Mutations in a nanobody modelled against an Acidovorax DUF995 protein

The chemical problem at this site was to cover a surface of strands and loops on which hydrophobic side chains were interspersed with acidic and basic ones. The target was a DUF995 domain-containing protein from an unclassified Acidovorax, possibly one domain of it. All structures were computed, and each statement about binding is a prediction from a modelled interface rather than a measurement.

Target sequence: MLVPLACAAPPETKLTTAQIRAMLGGHHVTDGRHWGHEYRLDGRMERSENGRTRSGRWSVQNNKLCLLLPEVGKVSPVCFDVGRVKGGELQYRDAGSVVYEGTVIKSPSR

Starting nanobody: QVQLVESGGGLVQVGGSLRLSCVVSGSYSDIVYIGWYRQAPGKRREMVASILGNGTTSYAGSVKGRFTISRDNAKKTSYLQMNNVKPEDTGVYYCRLVSSGSYWGQGTQVTVSS

This is the structural model for those sequences.
């Protein structure tokens, strides 16, 4: 008996602290067109948008991905819920709405 | 110090249109994103629209096709165009700038009447 898969859009699976670290550390998340985030194992990150790359830091706290996007001396993190949808894409949500949606890619060796 | 001031709220009839503005003053680094959020009485604040520094927009499913977020960098202003409004769009609307930190406006009331 075939399940009518076209009618079932499963909800995203909300990731835990440990799952977010495992998914992102040493990996790159990108929509393939507009933005990319590289997450290094030591907590550094690089954010690429519109041909510009900016350094930052990432951490995971209380089941949220938190990005510290640098201006020296004056930063609060911006934190997201992270979901994984069927097909493997990640969604970063702020107050219920997706802000970033992208695919995890292994970062090139450094 | 960064300050955000929303304006343009008020009473609007079901099916009508309203444009909200958010003027940003002060010094901030590059924009990561600007978001518009709303909060109805007794409910949690929810994001309805966002615009990334690169111009990419996203919308909550409940407003997609009806609301449009934009910004004018020269005026340091973000806009939320609300079309075909529904009673469930009633609430206090807030803008937020995410930069090297996050900053919130004080909110503007939108009331949709039948």
């Amino acid at each position: 008996m075939l399940v009518p898969l076209a009618c079932a859009a499963p909800p995203e699976t909300k990731l835990t602290t440990a799952q977010i670290r495992a998914m992102l550390g040493g990996h790159h998340v990108t929509d393939g067109r507009h933005w990319g985030h590289e997450y290094r194992l030591d907590g550094r990150m690089e954010r690429s948008e519109n041909g510009r790359t900016r350094s930052g830091r990432w951490s995971v706290q209380n089941n949220k991905l938190c990005l510290l996007l640098p201006e020296v001396g004056k930063v609060s993190p911006v934190c997201f819920d992270v979901g994984r949808v069927k097909g493997g894409e990640l969604q970063y949500r702020d107050a219920g709405s997706v802000v970033y949606e992208g695919t995890v890619i292994k970062s090139p060796s450094r | 110090q960064v300050q955000l001031v929303e304006s343009g709220g008020g009473l609007v009839q079901v099916g009508g249109s309203l444009r909200l503005s958010c003027v940003v003053s002060g010094s901030y680094s590059d924009i990561v994103y600007i978001g518009w959020y709303r909060q109805a009485p007794g409910k949690r604040r929810e994001m309805v629209a966002s615009i990334l520094g690169n111009g990419t927009t996203s919308y909550a499913g409940s407003v997609k096709g009806r609301f449009t977020i934009s910004r004018d960098n020269a005026k340091k202003t973000s806009y939320l165009q609300m079309n075909n409004v529904k009673p469930e769009d009633t609430g206090v609307y807030y803008c937020r700038l995410v930069s090297s930190g996050s900053y919130w406006g004080q909110g503007t009331q939108v009331t949709v009447s039948s």

Numbering is sequential along each chain, not by an antibody scheme. All mutations were in the nanobody, and each mutant was compared with the parent sequence, the best design up to that point.

V32W+S100D changed Val32 in CDR1, which only grazed target Arg47, Leu69 and Tyr100, and Ser100 in CDR3, which rested on target Glu71. The mutant was predicted to bind better and became the parent sequence. Trp32 packed against target His37, Arg47, Leu67, Leu69 and Tyr100, whereas Asp100 only brushed target Pro70 and Val75. Nanobody Tyr33 exchanged target Val78 for Tyr100, and nanobody Ser29 stopped packing on target Glu71. The large indole probably covered surface that valine could not reach, although neither mutation was tested alone.

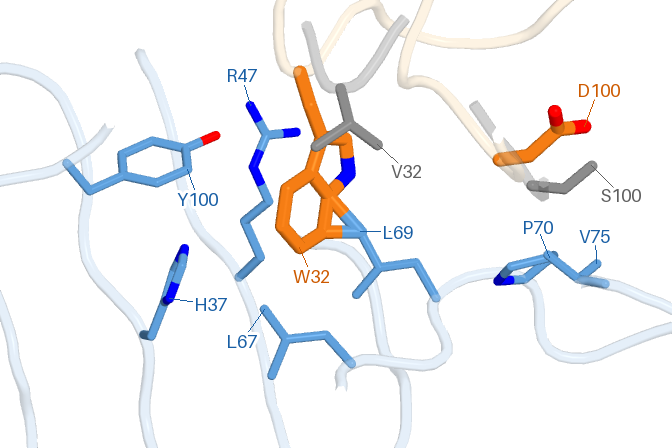
V32W+S100D near target His37, Arg47, Leu67, Leu69 and Tyr100, with old side chains gray, new ones orange and target residues blue. Only one of the repeated predictions is pictured each time, with dashes for its possible hydrogen bonds; only those that persist from model to model count as bonds in the text.

D100F replaced the aspartate that lightly touched target Pro70 and Val75. Predicted binding was much weaker. No reliable bound arrangement emerged, so any poor fit of the bulky ring at this polar edge remained conjecture.

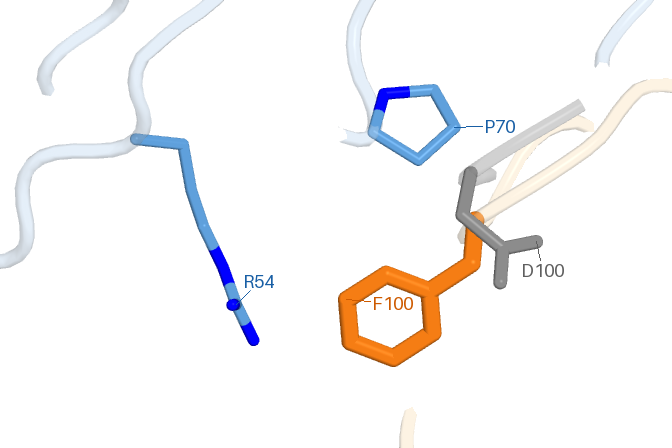
D100F overlaid on the parent's pose, with target Arg54 and Pro70.

G53S added a side chain to a CDR2 glycine in marginal contact with target Glu49. This was expected to hurt considerably. The mutant could not be placed with confidence; the loop may need a backbone shape that glycine adopts most easily.

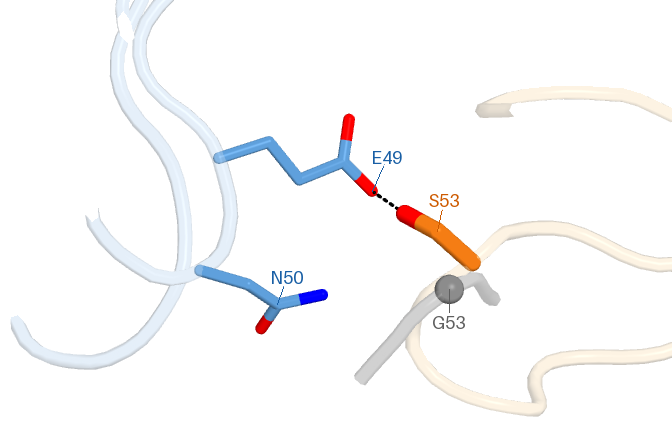
G53S beside target Glu49 and Asn50.

S50G removed a small CDR2 side chain that skimmed target Val98 and Val99. The mutant was predicted to bind far worse. Its position on the target was uncertain, and such faint original contacts did not explain the loss.

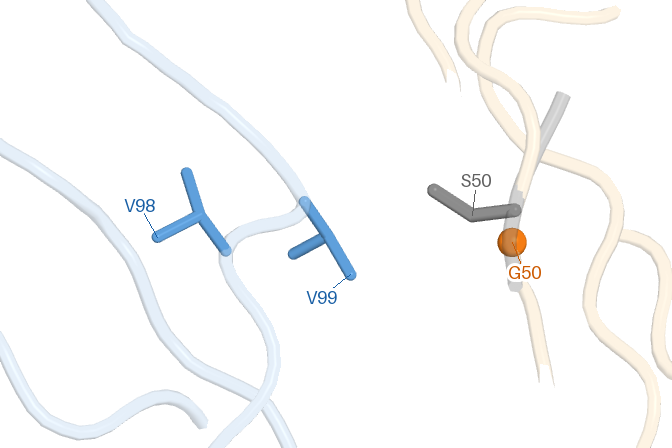
S50G beside target Val98 and Val99.

N54H altered a CDR2 asparagine that lay against target His34 and made a backbone hydrogen bond to target Glu49. Predicted binding was improved, and the mutation joined Trp32 and Asp100 in the parent sequence. His54 kept both interactions and added a hydrogen bond to Glu49, although nanobody Ser58 lost its bond to the target Val98 backbone. The imidazole plausibly suited this spot because it can both pack against a ring and donate to a carboxylate.

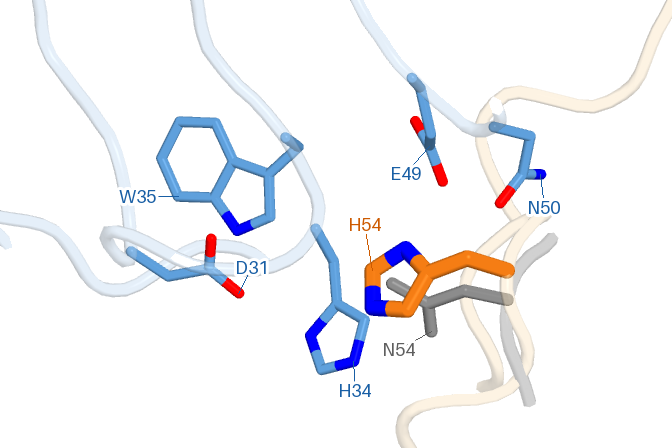
N54H among target His34, Trp35, Glu49 and Asn50.

D30G+G101S changed Asp30 in CDR1, salt-bridged to target Arg54, and Gly101 in CDR3, which hardly touched target Val75. The pair was predicted to diminish binding. Gly30 had no persistent contact, while Ser101 hydrogen-bonded to target Ser76. The lost charge pair may have outweighed the new bond, but the effects were not separated.

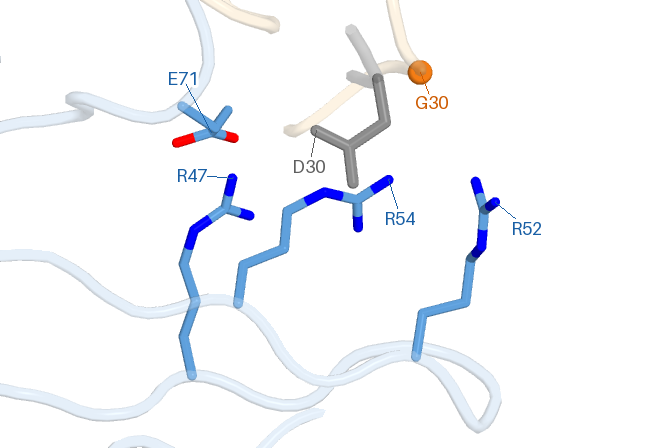
D30G near target Arg47, Arg52, Arg54 and Glu71.

G53Y replaced the glycine whose backbone, in the current parent, hydrogen-bonded to target Glu49. Predicted binding was sharply reduced. Tyr53 instead packed on target Asn50, and nanobody His54 lost its added bond to Glu49, though the Ser58 bond returned. With serine also disfavored, even a small side chain here seemed to disturb the loop.

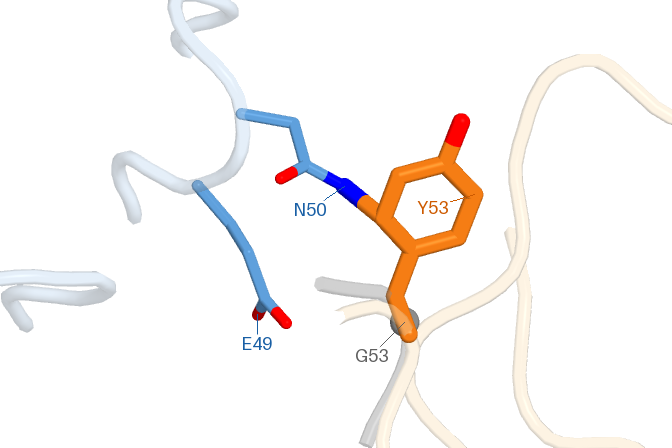
G53Y beside target Glu49 and Asn50.

D30E lengthened the acid paired with target Arg54. Predicted binding was essentially unchanged, and Asp30 was retained. Glu30 formed salt bridges with both Arg47 and Arg54 of the target, but the greater flexibility of glutamate may have offset that gain.

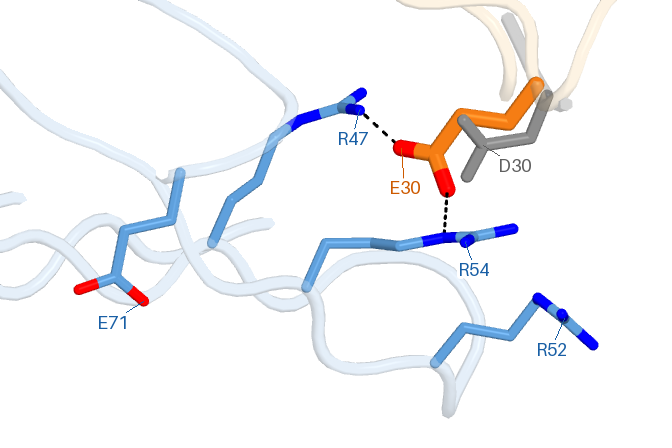
D30E near target Arg47, Arg52 and Arg54.

I31E+R96Y altered Ile31 in CDR1, whose backbone hydrogen-bonded to target Arg47, and Arg96 in CDR3, which formed a salt bridge with target Asp94. Predicted binding was far weaker. No dependable model of the complex resulted. Tyrosine cannot replace arginine's positive charge, a possible cause, though Glu31 may also have contributed.

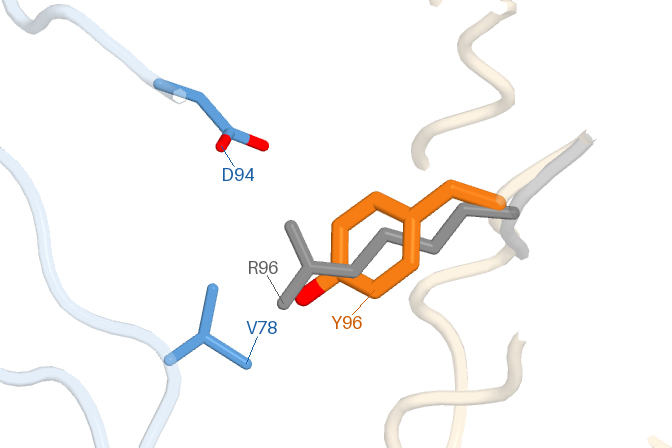
R96Y overlaid on the parent's pose, with target Val78 and Asp94.

Y33D replaced a CDR1 tyrosine that packed against target Phe80, Val99 and Tyr100 and hydrogen-bonded to target Asp94. It was predicted to diminish binding greatly. The binding mode was unresolved, but aspartate would presumably leave the hydrophobic patch uncovered and repel Asp94.

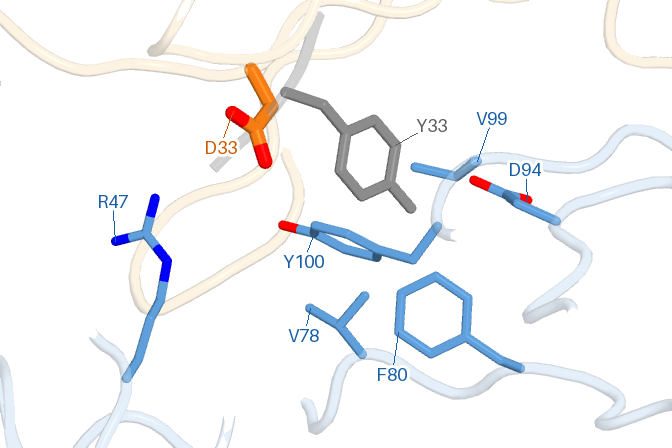
Y33D overlaid on the parent's pose, with target Phe80, Asp94, Val99 and Tyr100.

S50F enlarged the serine lying near target Val98 and Val99. The mutant was predicted to bind worse. Phe50 packed on Val99, but nanobody Leu52 lost its packing on target Val99 and Tyr100, and nanobody Met47 its backbone hydrogen bond to target Ser97. The ring apparently displaced its neighbors, at a cost not repaid by new backbone bonds from nanobody Asp100 and Ser102 to target Leu69 and Ser76.

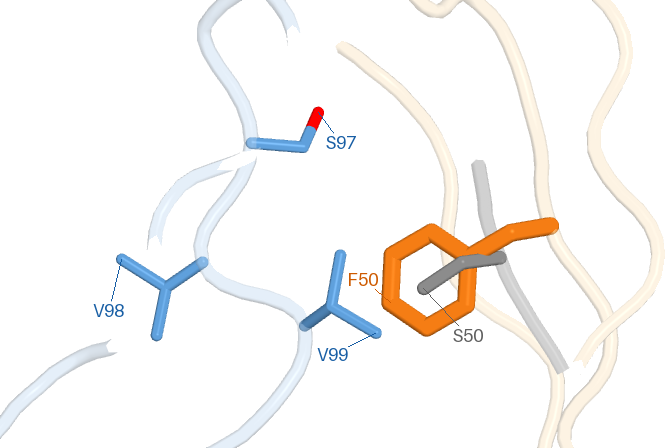
S50F beside target Ser97, Val98 and Val99.

W32K+H54S exchanged the tryptophan packed on target Arg47, Leu67, Leu69 and Tyr100, together with the histidine engaging target His34 and Glu49. The combination was expected to hurt severely. It yielded no trustworthy placement. Both rings were gone, and lysine might be repelled by Arg47, but neither mutation could be singled out.

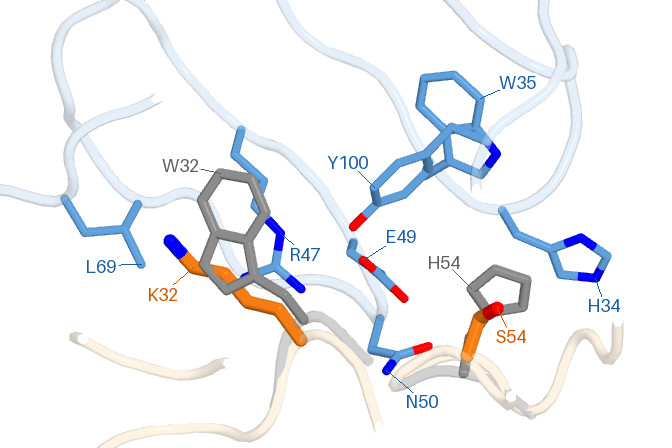
W32K+H54S overlaid on the parent's pose, with target His34, Arg47, Glu49, Leu69 and Tyr100.

L52I moved the branch point of a CDR2 leucine resting on target Val99 and Tyr100. Predicted binding was greatly reduced. Ile52 kept those partners, and nanobody Trp32 even gained contacts, but nanobody His54 lost its added bond to target Glu49. Branching nearer the backbone may have distorted the loop, although the contacts did not explain so large a drop.

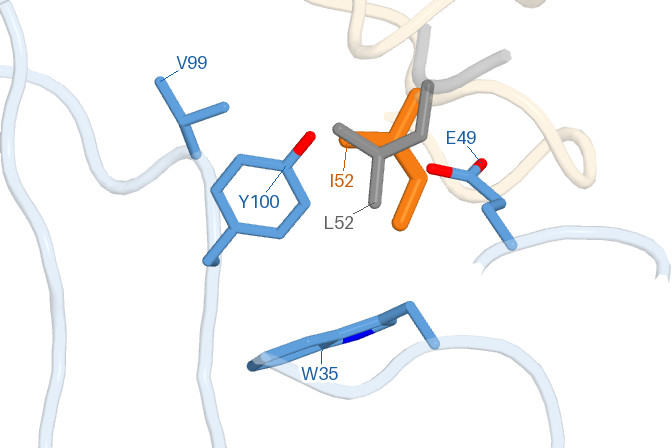
L52I among target Trp35, Glu49, Val99 and Tyr100.

D30N+D100E neutralized the partner of target Arg54 and extended Asp100, which in this parent packed on target Glu71. Predicted binding was weaker. Asn30 only grazed target Arg47, Arg52 and Arg54, while Glu100 took over the Arg54 salt bridge and stayed against Glu71. Nanobody His54 again lost its added bond to target Glu49. Relocating the charge pair seemed a poor substitute, though either mutation could have been responsible.

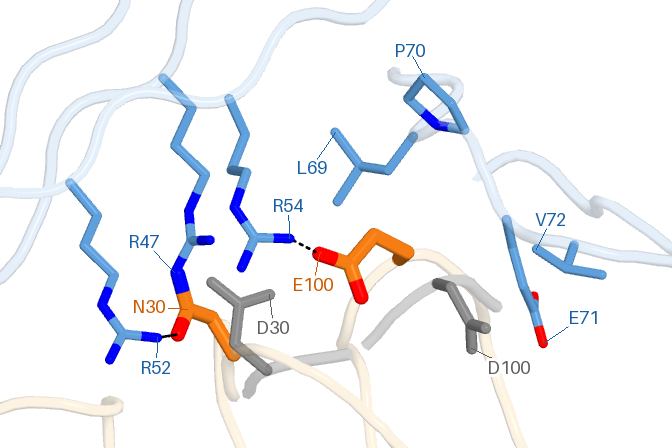
D30N+D100E near target Arg47, Arg52, Arg54 and Glu71.

S50Y put a phenol in place of the serine bordering target Val98 and Val99. The mutant was predicted to bind much worse. Its orientation was poorly defined. Given the glycine and phenylalanine results, this position appeared to need a side chain, but only a small one.

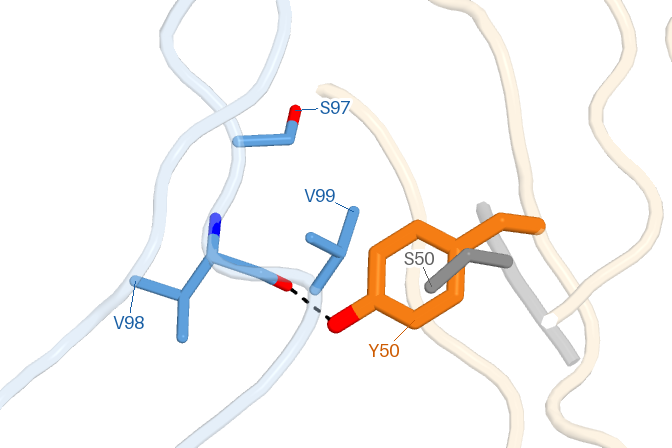
S50Y beside target Ser97, Val98 and Val99.

Y33R substituted a cation for the tyrosine contacting target Phe80, Asp94, Val99 and Tyr100. Predicted binding fell steeply. No convincing complex was obtained. Since both charges fared badly, aromatic packing probably mattered more here than charge complementarity with Asp94.

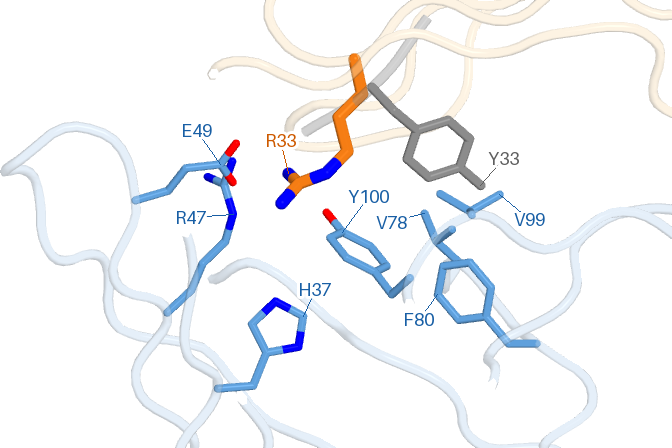
Y33R overlaid on the parent's pose, with target Arg47, Phe80, Val99 and Tyr100.

W32L+H54N shrank the tryptophan spanning target Arg47, Leu67, Leu69 and Tyr100 and reverted the histidine bound to target His34 and Glu49. This was predicted to diminish binding markedly. Leu32 packed only on Arg47, and Asn54 merely brushed His34. Reversion alone was expected to hurt, given the N54H result, and leucine's smaller footprint probably compounded the loss.

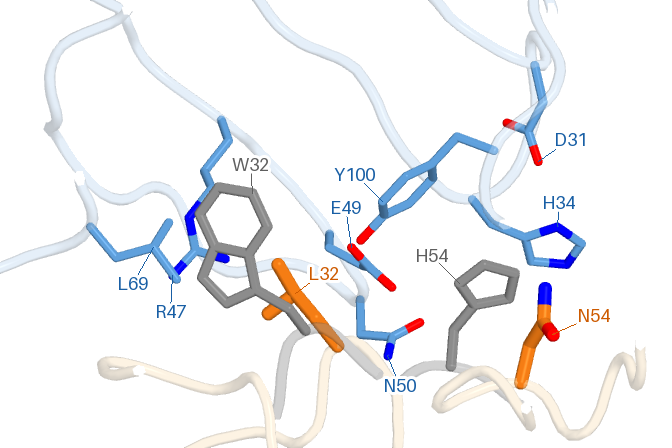
W32L+H54N among target His34, Arg47, Glu49, Leu69 and Tyr100.

The best design overall carried V32W+N54H+S100D. It was predicted to bind better than the starting nanobody, with moderate confidence in the modelled interface.

Final nanobody: QVQLVESGGGLVQVGGSLRLSCVVSGSYSDIWYIGWYRQAPGKRREMVASILGHGTTSYAGSVKGRFTISRDNAKKTSYLQMNNVKPEDTGVYYCRLVSDGSYWGQGTQVTVSS

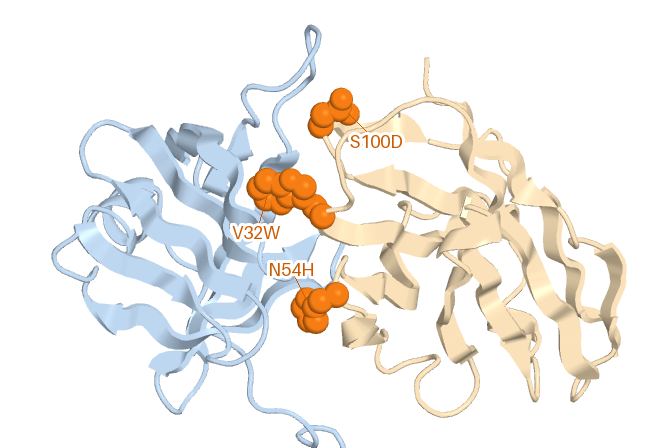
The final complex, with the target pale blue, the nanobody pale orange and side chains differing from the start as orange spheres.

The predictions favored an aromatic center on the nanobody: Trp32 across target Arg47, Leu67, Leu69 and Tyr100, and Tyr33 over target Phe80, Val99 and Tyr100, with a hydrogen bond to Asp94. In CDR2 they favored a small Ser50, Leu52 against target Val99 and Tyr100, and Gly53 and His54 bonding to target Glu49. An acid at nanobody position 30 complemented target Arg54, and nanobody Arg96 complemented target Asp94, although both were removed only in double mutants. Framework Tyr37 and Met47 also engaged the target around Asp94 and Ala95 but were never varied.

The predictions disfavored charge at nanobody position 33, glycine or aromatic rings at 50, isoleucine at 52, side chains at 53 and phenylalanine at 100. Smaller residues at 32 were also disfavored, though only in combination with other mutations. New contacts alone did not ensure stronger predicted binding, particularly when they came at the expense of existing CDR2 interactions.